Researcher: The surface in question, on the periplasmic divalent cation tolerance protein from Actinomycetes, spans helices, strands and loops, and a nanobody covers it.

The target sequence is MSGQLATLGSAIRSERDDVTDEHVVVISTTDSAESAAELAKAIVDARLAACVQVSSPIRSVYRWDGVVQDDQEWQLWIKSARDRLDELTAFIKANHSYDTPEVVALPIVGGNPDYLKWITDETRG

The starting binder is QVQLQESGGGLVQAGGSLRLSCAASGSISRIVDMGWYRQAPGKQRELVAAITILGITNYANSVKGRFTISRDNAANTVYLQMNSLKPEDTAVYYCNVEVPIGRKGRADYWGQGTQVTVSS

Predicted starting complex, target first:
Amino acid sequence: MSGQLATLGSAIRSERDDVTDEHVVVISTTDSAESAAELAKAIVDARLAACVQVSSPIRSVYRWDGVVQDDQEWQLWIKSARDRLDELTAFIKANHSYDTPEVVALPIVGGNPDYLKWITDETRG
Amino acid sequence: QVQLQESGGGLVQAGGSLRLSCAASGSISRIVDMGWYRQAPGKQRELVAAITILGITNYANSVKGRFTISRDNAANTVYLQMNSLKPEDTAVYYCNVEVPIGRKGRADYWGQGTQVTVSS
């Protein structure tokens, strides 16, 4: 029985016909307010997200090539459907000013159903 | 490394048109920003037009309405259509491209320049 549960877990994900009921927040960052705004508009125009919110500046502390950096960046908070995630990720990578951009998806575990439906409707193309 | 090949410069009468092209080649995954700058004798190099990877354009005030920048991302090529040319447009025109490096860095590459001469 335990082996069937592990196999069923994989099959359950592949058998779901409605990943459009799943929603995500995708987080990315840019090095200027202008580039964040340009990317945000492009994502919405391509119908890859219903909404992109651009933050005020943040501080980013990280290690790169062995050196700790301390930079100013702008976050994008991207509200999309789970079934658009792969295309959205590829779009951000292709159109981002960074060589290795942050593109991280967080599941929306629930919320206002009218808002979530709006996310689905705006990402159908 | 990245090499830039500019073309389309030359001598033209005032009121005429020229189309500049700049093709980038070499080890390029993608180009972020592309642009055209110009330098007249005795003057500093100035931005003429720039275009982002998403197609957003920016023009110097002196060329708005007369010049059009465009790019072909598949060909790594930037164009400058120059209409209604004036003698003050006479300069060496330089292509510039920015290639991403590392997490946030950009490397600038410059062409050798192409002469545009507008006779009165």

Numbering is sequential along each chain, not an antibody scheme. How do they meet?

Modeller: All structures and binding changes here are computed, not measured. The binder's CDR1 meets the target's K93 and H96 to D99, while CDR2 lies against helical E38, A42 and N95. CDR3 reaches the target's aromatic Y62, W64 and Y98 and acidic D71, E73 and D99.

Researcher: Each trial modifies the baseline, the best binder so far. What does R30K in CDR1 do?

Modeller: The predicted effect is positive, so it is carried forward. Lysine keeps arginine's hydrogen bonds to the target backbone at K93, H96 and Y98. Both cations suit backbone oxygens, and the unchanged contacts do not explain the preference.

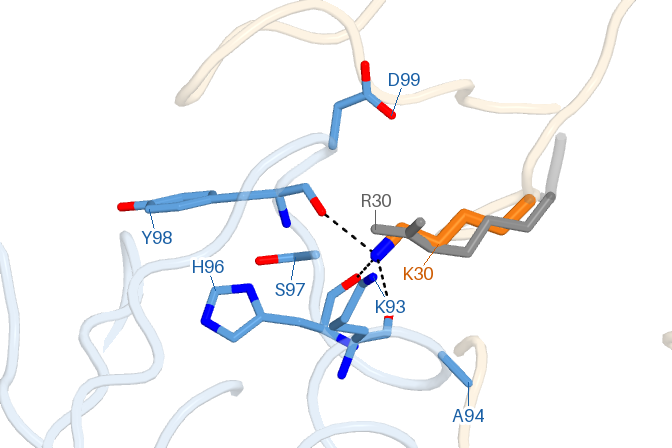
R30K near target K93, H96 and Y98, with the old side chain gray, the new one orange and target residues blue. Throughout, dashed lines are the polar contacts of just the one model drawn; the text counts only contacts that most of the models share.

Researcher: Next is S29A in CDR1 with R103N/R106A in CDR3.

Modeller: That is a large predicted loss. A29 cannot make serine's hydrogen bond to target D99, and A106 gives up a salt bridge to D31. R103 lies against the target's Y62, W64 and Y98 and pairs with E73, whereas asparagine reaches only W64. The binder's K104 picks up Y62 and E73, apparently without compensating.

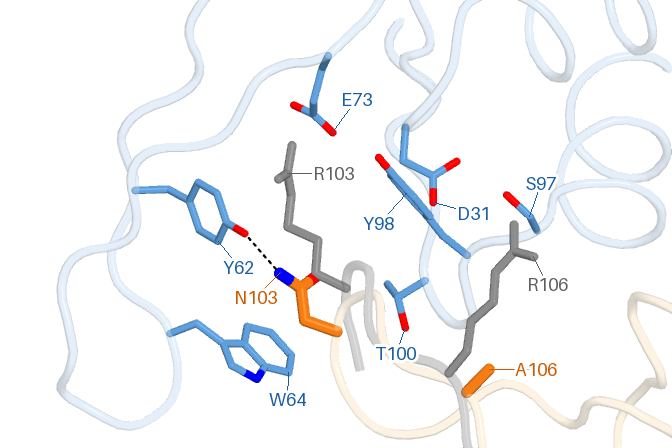
R103N/R106A with target D31, Y62, W64, E73 and Y98.

Researcher: And G102E alone, in CDR3?

Modeller: It is computed to be unfavorable. Glycine's backbone hydrogen-bonds to that of target D99; glutamate loses this bond and only grazes W64 and D99. The loop probably needs glycine's flexibility, and an acid is a poor neighbor for aspartate.

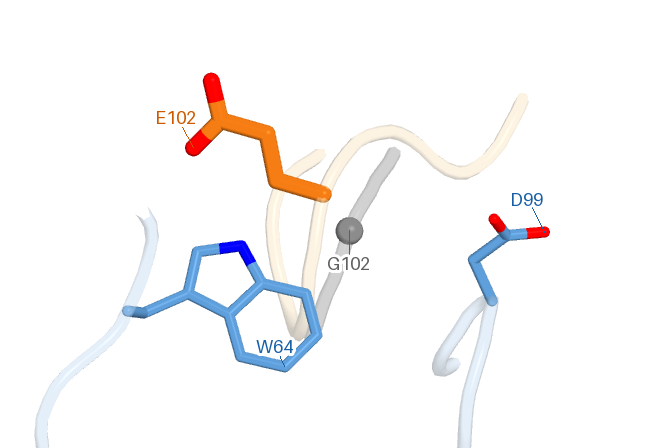
G102E beside target W64 and D99.

Researcher: What about I101F, next door?

Modeller: The replacement is predicted to be tolerated, with no real gain, so the baseline stands. Either side chain only brushes target D99. The binder's G102 loses its backbone bond, which suggests that losing this bond is not the whole explanation for G102E.

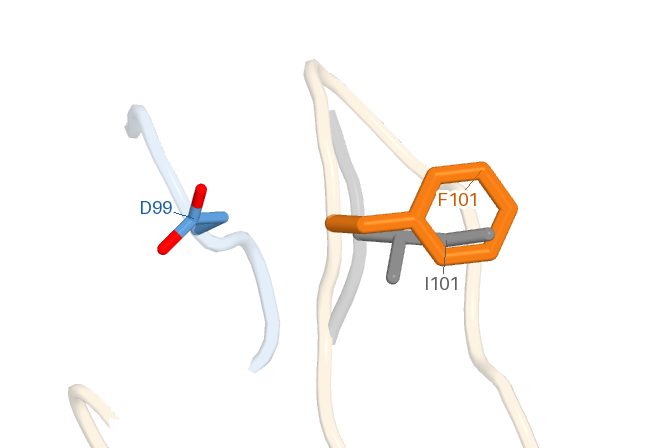
I101F beside target D99.

Researcher: How does K30Y/V32T/I56Y/K104F fare, across all the CDRs?

Modeller: It is far inferior by the score, and no reliable binding arrangement emerges. In the baseline, K30 bonds to the target backbone, V32 touches S97, I56 touches E38, and K104 forms a salt bridge with D71. Removing these lysines may hurt on an acidic surface, but no replacement can be singled out.

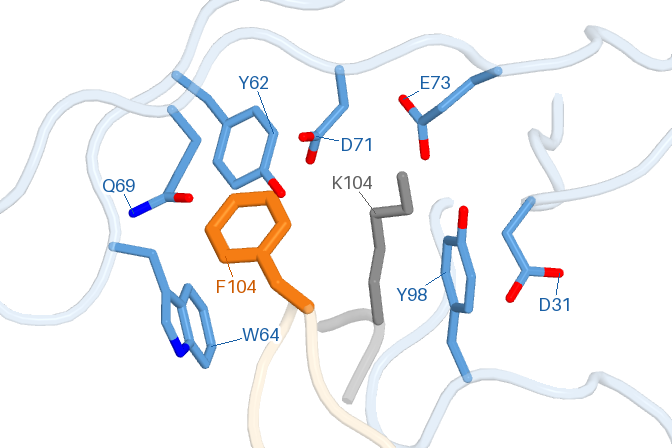
K104F overlaid on the baseline's pose, near target Y62, D71, E73 and Y98.

Researcher: Take V32Y in CDR1 by itself.

Modeller: The predicted effect is neutral, and it is not kept. Tyrosine extends valine's contact with target S97 to H96, and the binder's P100 now meets S97. There seems to be room for a ring, though the extra contact brings no clear benefit.

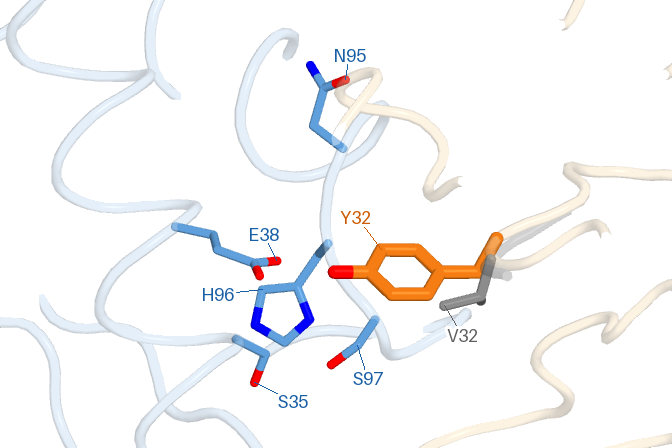
V32Y near target N95, H96 and S97.

Researcher: Now V32T/L54I/G102E/R103S, with position 54 in CDR2.

Modeller: The combination is predicted to be very damaging. T32 still touches target S97, while I54 keeps leucine's E38, A42 and N95 but misses L39. E102 puts its negative charge near D99 in place of the backbone bond, and S103 retains only W64. The binder's K104 trades D71 for E73. Charge repulsion and poorer aromatic coverage plausibly add up.

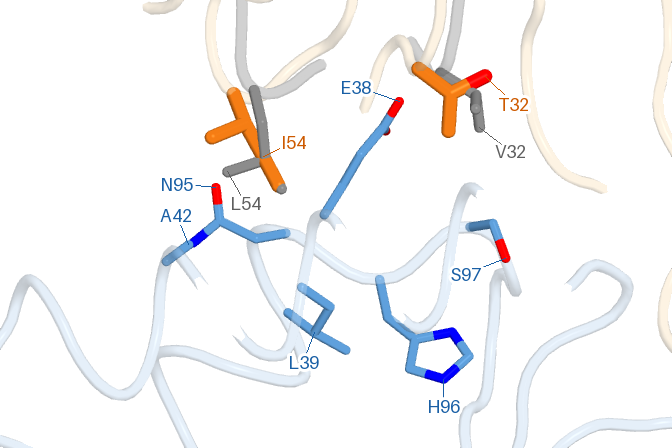
L54I/V32T with target E38, L39, A42, N95 and S97.

Researcher: What happens with L54P/I101L/G102N/K104S?

Modeller: A large loss is predicted. P54 loses target E38 and L39, and L101 drifts off D99. N102 touches W64 instead of bonding to D99, while S104 keeps Y98 but cannot form a salt bridge with D71. Elsewhere, the binder's T52 meets E38 and R106 bonds to S35, but its D33 comes near E38, a likely repulsion.

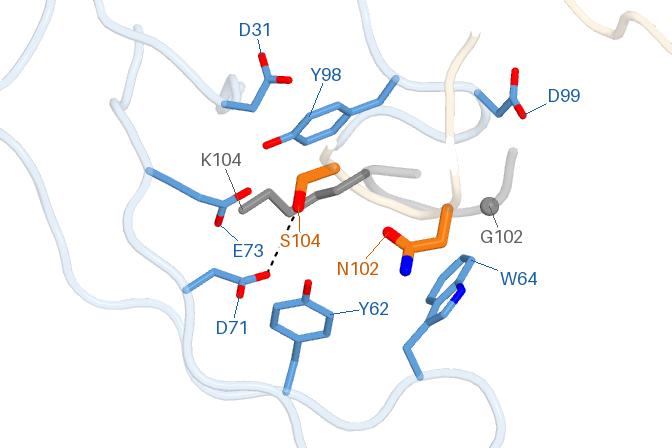
K104S/G102N with target W64, D71, Y98 and D99.

Researcher: And V32K/L54A/I56L/I101T?

Modeller: It is computed to be strongly unfavorable, and the binder's placement is uncertain. The baseline contacts at stake are V32 with target S97, I56 with E38, I101 lightly with D99, and L54 with the helical patch. Alanine probably cannot fill leucine's space, although its effect is not isolated.

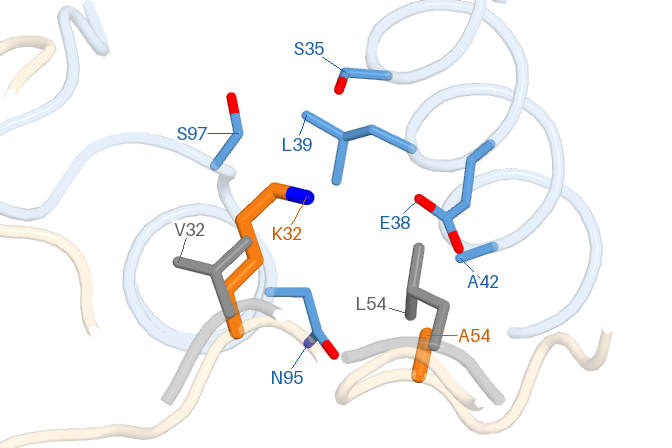
L54A/V32K with target E38, L39, A42, N95 and S97.

Researcher: What comes of T52V in CDR2 with P100F/G102D/K104S in CDR3?

Modeller: The predicted effect is sharply negative, without a dependable model of the complex. Beforehand, T52 skims target E38, P100 and G102 meet D99, and K104 pairs with D71. Adding an acid while removing a base likely suits these aspartates poorly, and replacing proline and glycine may reshape the loop.

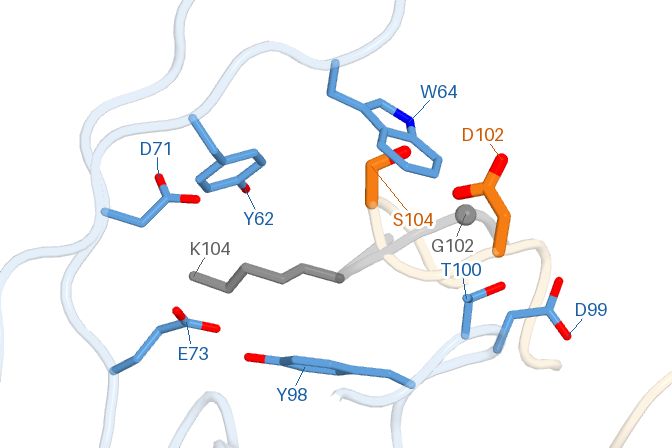
K104S/G102D overlaid on the baseline's pose, near target D71, Y98 and D99.

Researcher: What does S29K do alone?

Modeller: It is about level by the score, leaving the baseline unchanged. Serine's hydrogen bond to target D99 gives way to a salt bridge and a bond to its backbone. The charges match, but the cost of shedding water may offset the attraction.

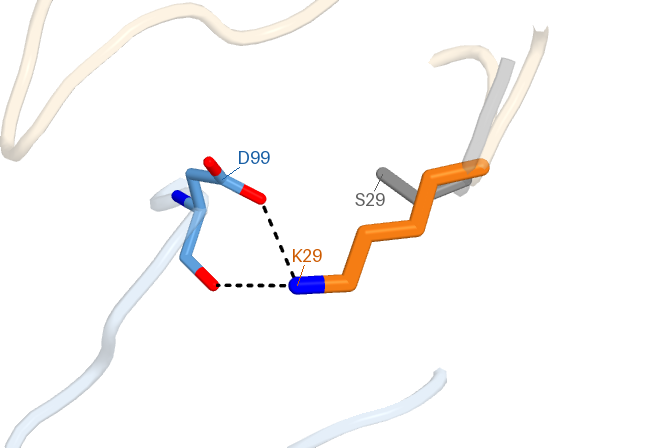
S29K beside target D99.

Researcher: Consider V32Q/G102Y/K104Y.

Modeller: That is predicted to be severely damaging, and the new contacts cannot be trusted. The replaced residues meet the target's S97, D99 and D71, respectively. Tyrosine could crowd glycine's position, and at 104 it lacks the charge to pair with aspartate.

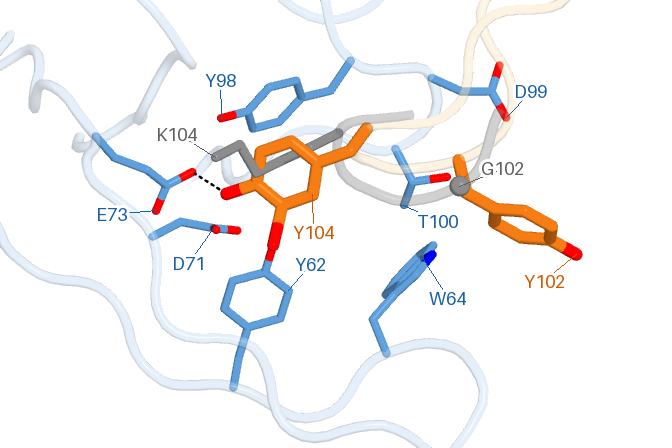
K104Y/G102Y with target W64, D71, Y98 and D99.

Researcher: How about K30R/I101V/K104R?

Modeller: The result is inferior by the score. R30 bonds to the target backbone at H96 and Y98 but no longer K93, and V101 leaves D99. R104 keeps D71 and Y98, adding D31 and a bond to Q72's backbone. Undoing R30K probably contributes, so R104 itself cannot be judged.

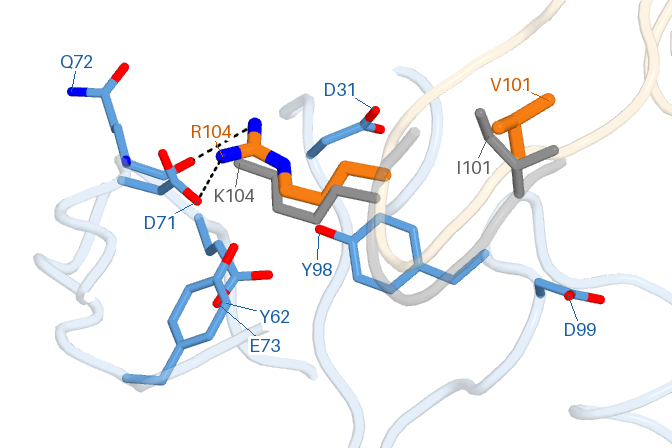
K104R/I101V with target D31, D71, Q72, Y98 and D99.

Researcher: And V32E/T52N/L54H/R103N?

Modeller: The predicted loss is large, with no convincing fit to the target. Besides altering the contacts of V32 with target S97 and T52 with E38, this puts polar histidine in leucine's helical patch and short asparagine where arginine spans the aromatics and E73. Weakening both regions together may be the cause.

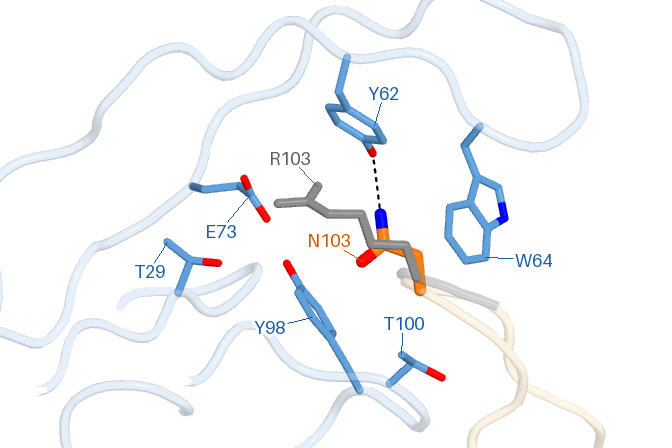
R103N among target Y62, W64, E73 and Y98.

Researcher: What about S29K/I101F with T57A in CDR2?

Modeller: This is predicted to be advantageous and becomes the baseline. K29 replaces serine's hydrogen bond with a salt bridge to target D99, F101 still only brushes D99, and position 57 has no lasting contact before or after. The binder's T52 settles against E38. Since S29K and I101F are each neutral alone, the gain could come from T57A or the combination; the contacts do not decide.

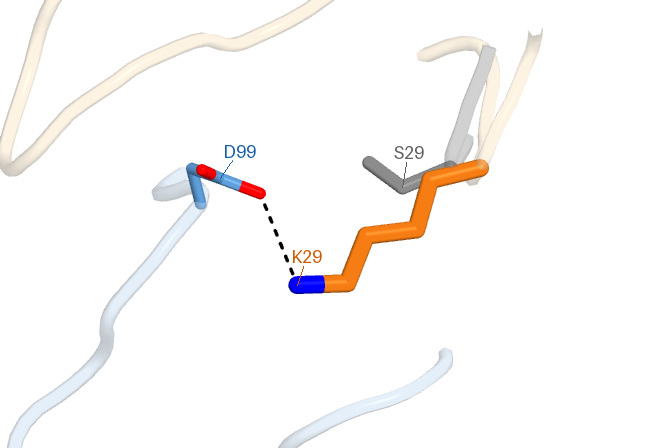
S29K next to target D99.

Researcher: From there, what does V32Y/I56L/R103Y/A107Y do?

Modeller: It gives a predicted gain and is kept. Y32 adds target H96 to S97, and L56 keeps the E38 contact while bonding to it through its own backbone. Y103 retains arginine's contacts with Y62, W64 and Y98, loses the bond to Y62, and exchanges the E73 salt bridge for a hydrogen bond. A ring with a hydroxyl plausibly suits aromatics bordered by an acid. Position 107 in CDR3 stays off the target, and the binder's P100 gains Y98. No replacement earns sole credit.

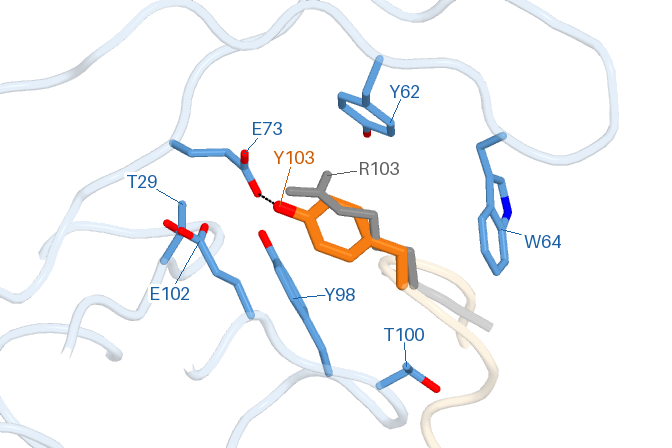
R103Y among target Y62, W64, E73 and Y98.

Researcher: Which design is best overall?

Modeller: That last one, carrying S29K/R30K/V32Y/I56L/T57A/I101F/R103Y/A107Y. It is far superior to the start by the score, with a confidently modelled interface.

Its sequence is QVQLQESGGGLVQAGGSLRLSCAASGSIKKIYDMGWYRQAPGKQRELVAAITILGLANYANSVKGRFTISRDNAANTVYLQMNSLKPEDTAVYYCNVEVPFGYKGRYDYWGQGTQVTVSS

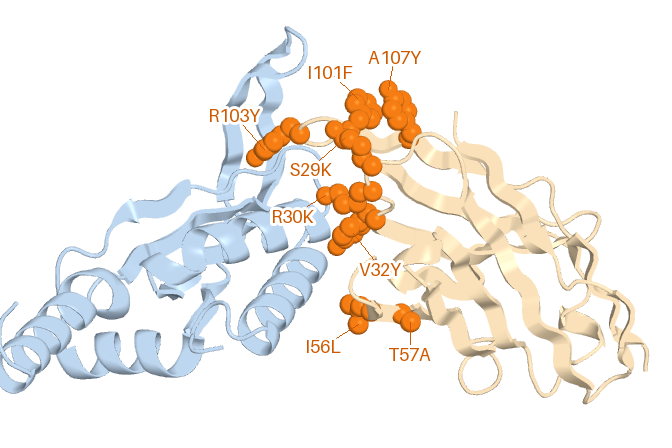
The final complex, target pale blue and binder pale orange, with side chains that differ from the start as orange spheres.

Researcher: So what does this target want from a binder?

Modeller: The predictions favor cations facing its backbone oxygens and acids: binder K30 at target K93, H96 and Y98, K104 at D71, and R106 at D31. At 29, serine or lysine serves D99, and at 32, valine or tyrosine fits against S97. The helical patch is covered by the binder's nonpolar I53, L54 and L56, with T52 bonding to E38. Along target D99, the predictions favor keeping P100 and G102. Position 103 appears to need a large side chain, tyrosine or arginine, that covers the aromatics and bonds to E73.

They disfavor replacing G102, especially with an acid, shortening 103, replacing L54, and removing the charge at 104. Of these, only G102E is tested alone, so the other warnings are inferences from combined replacements.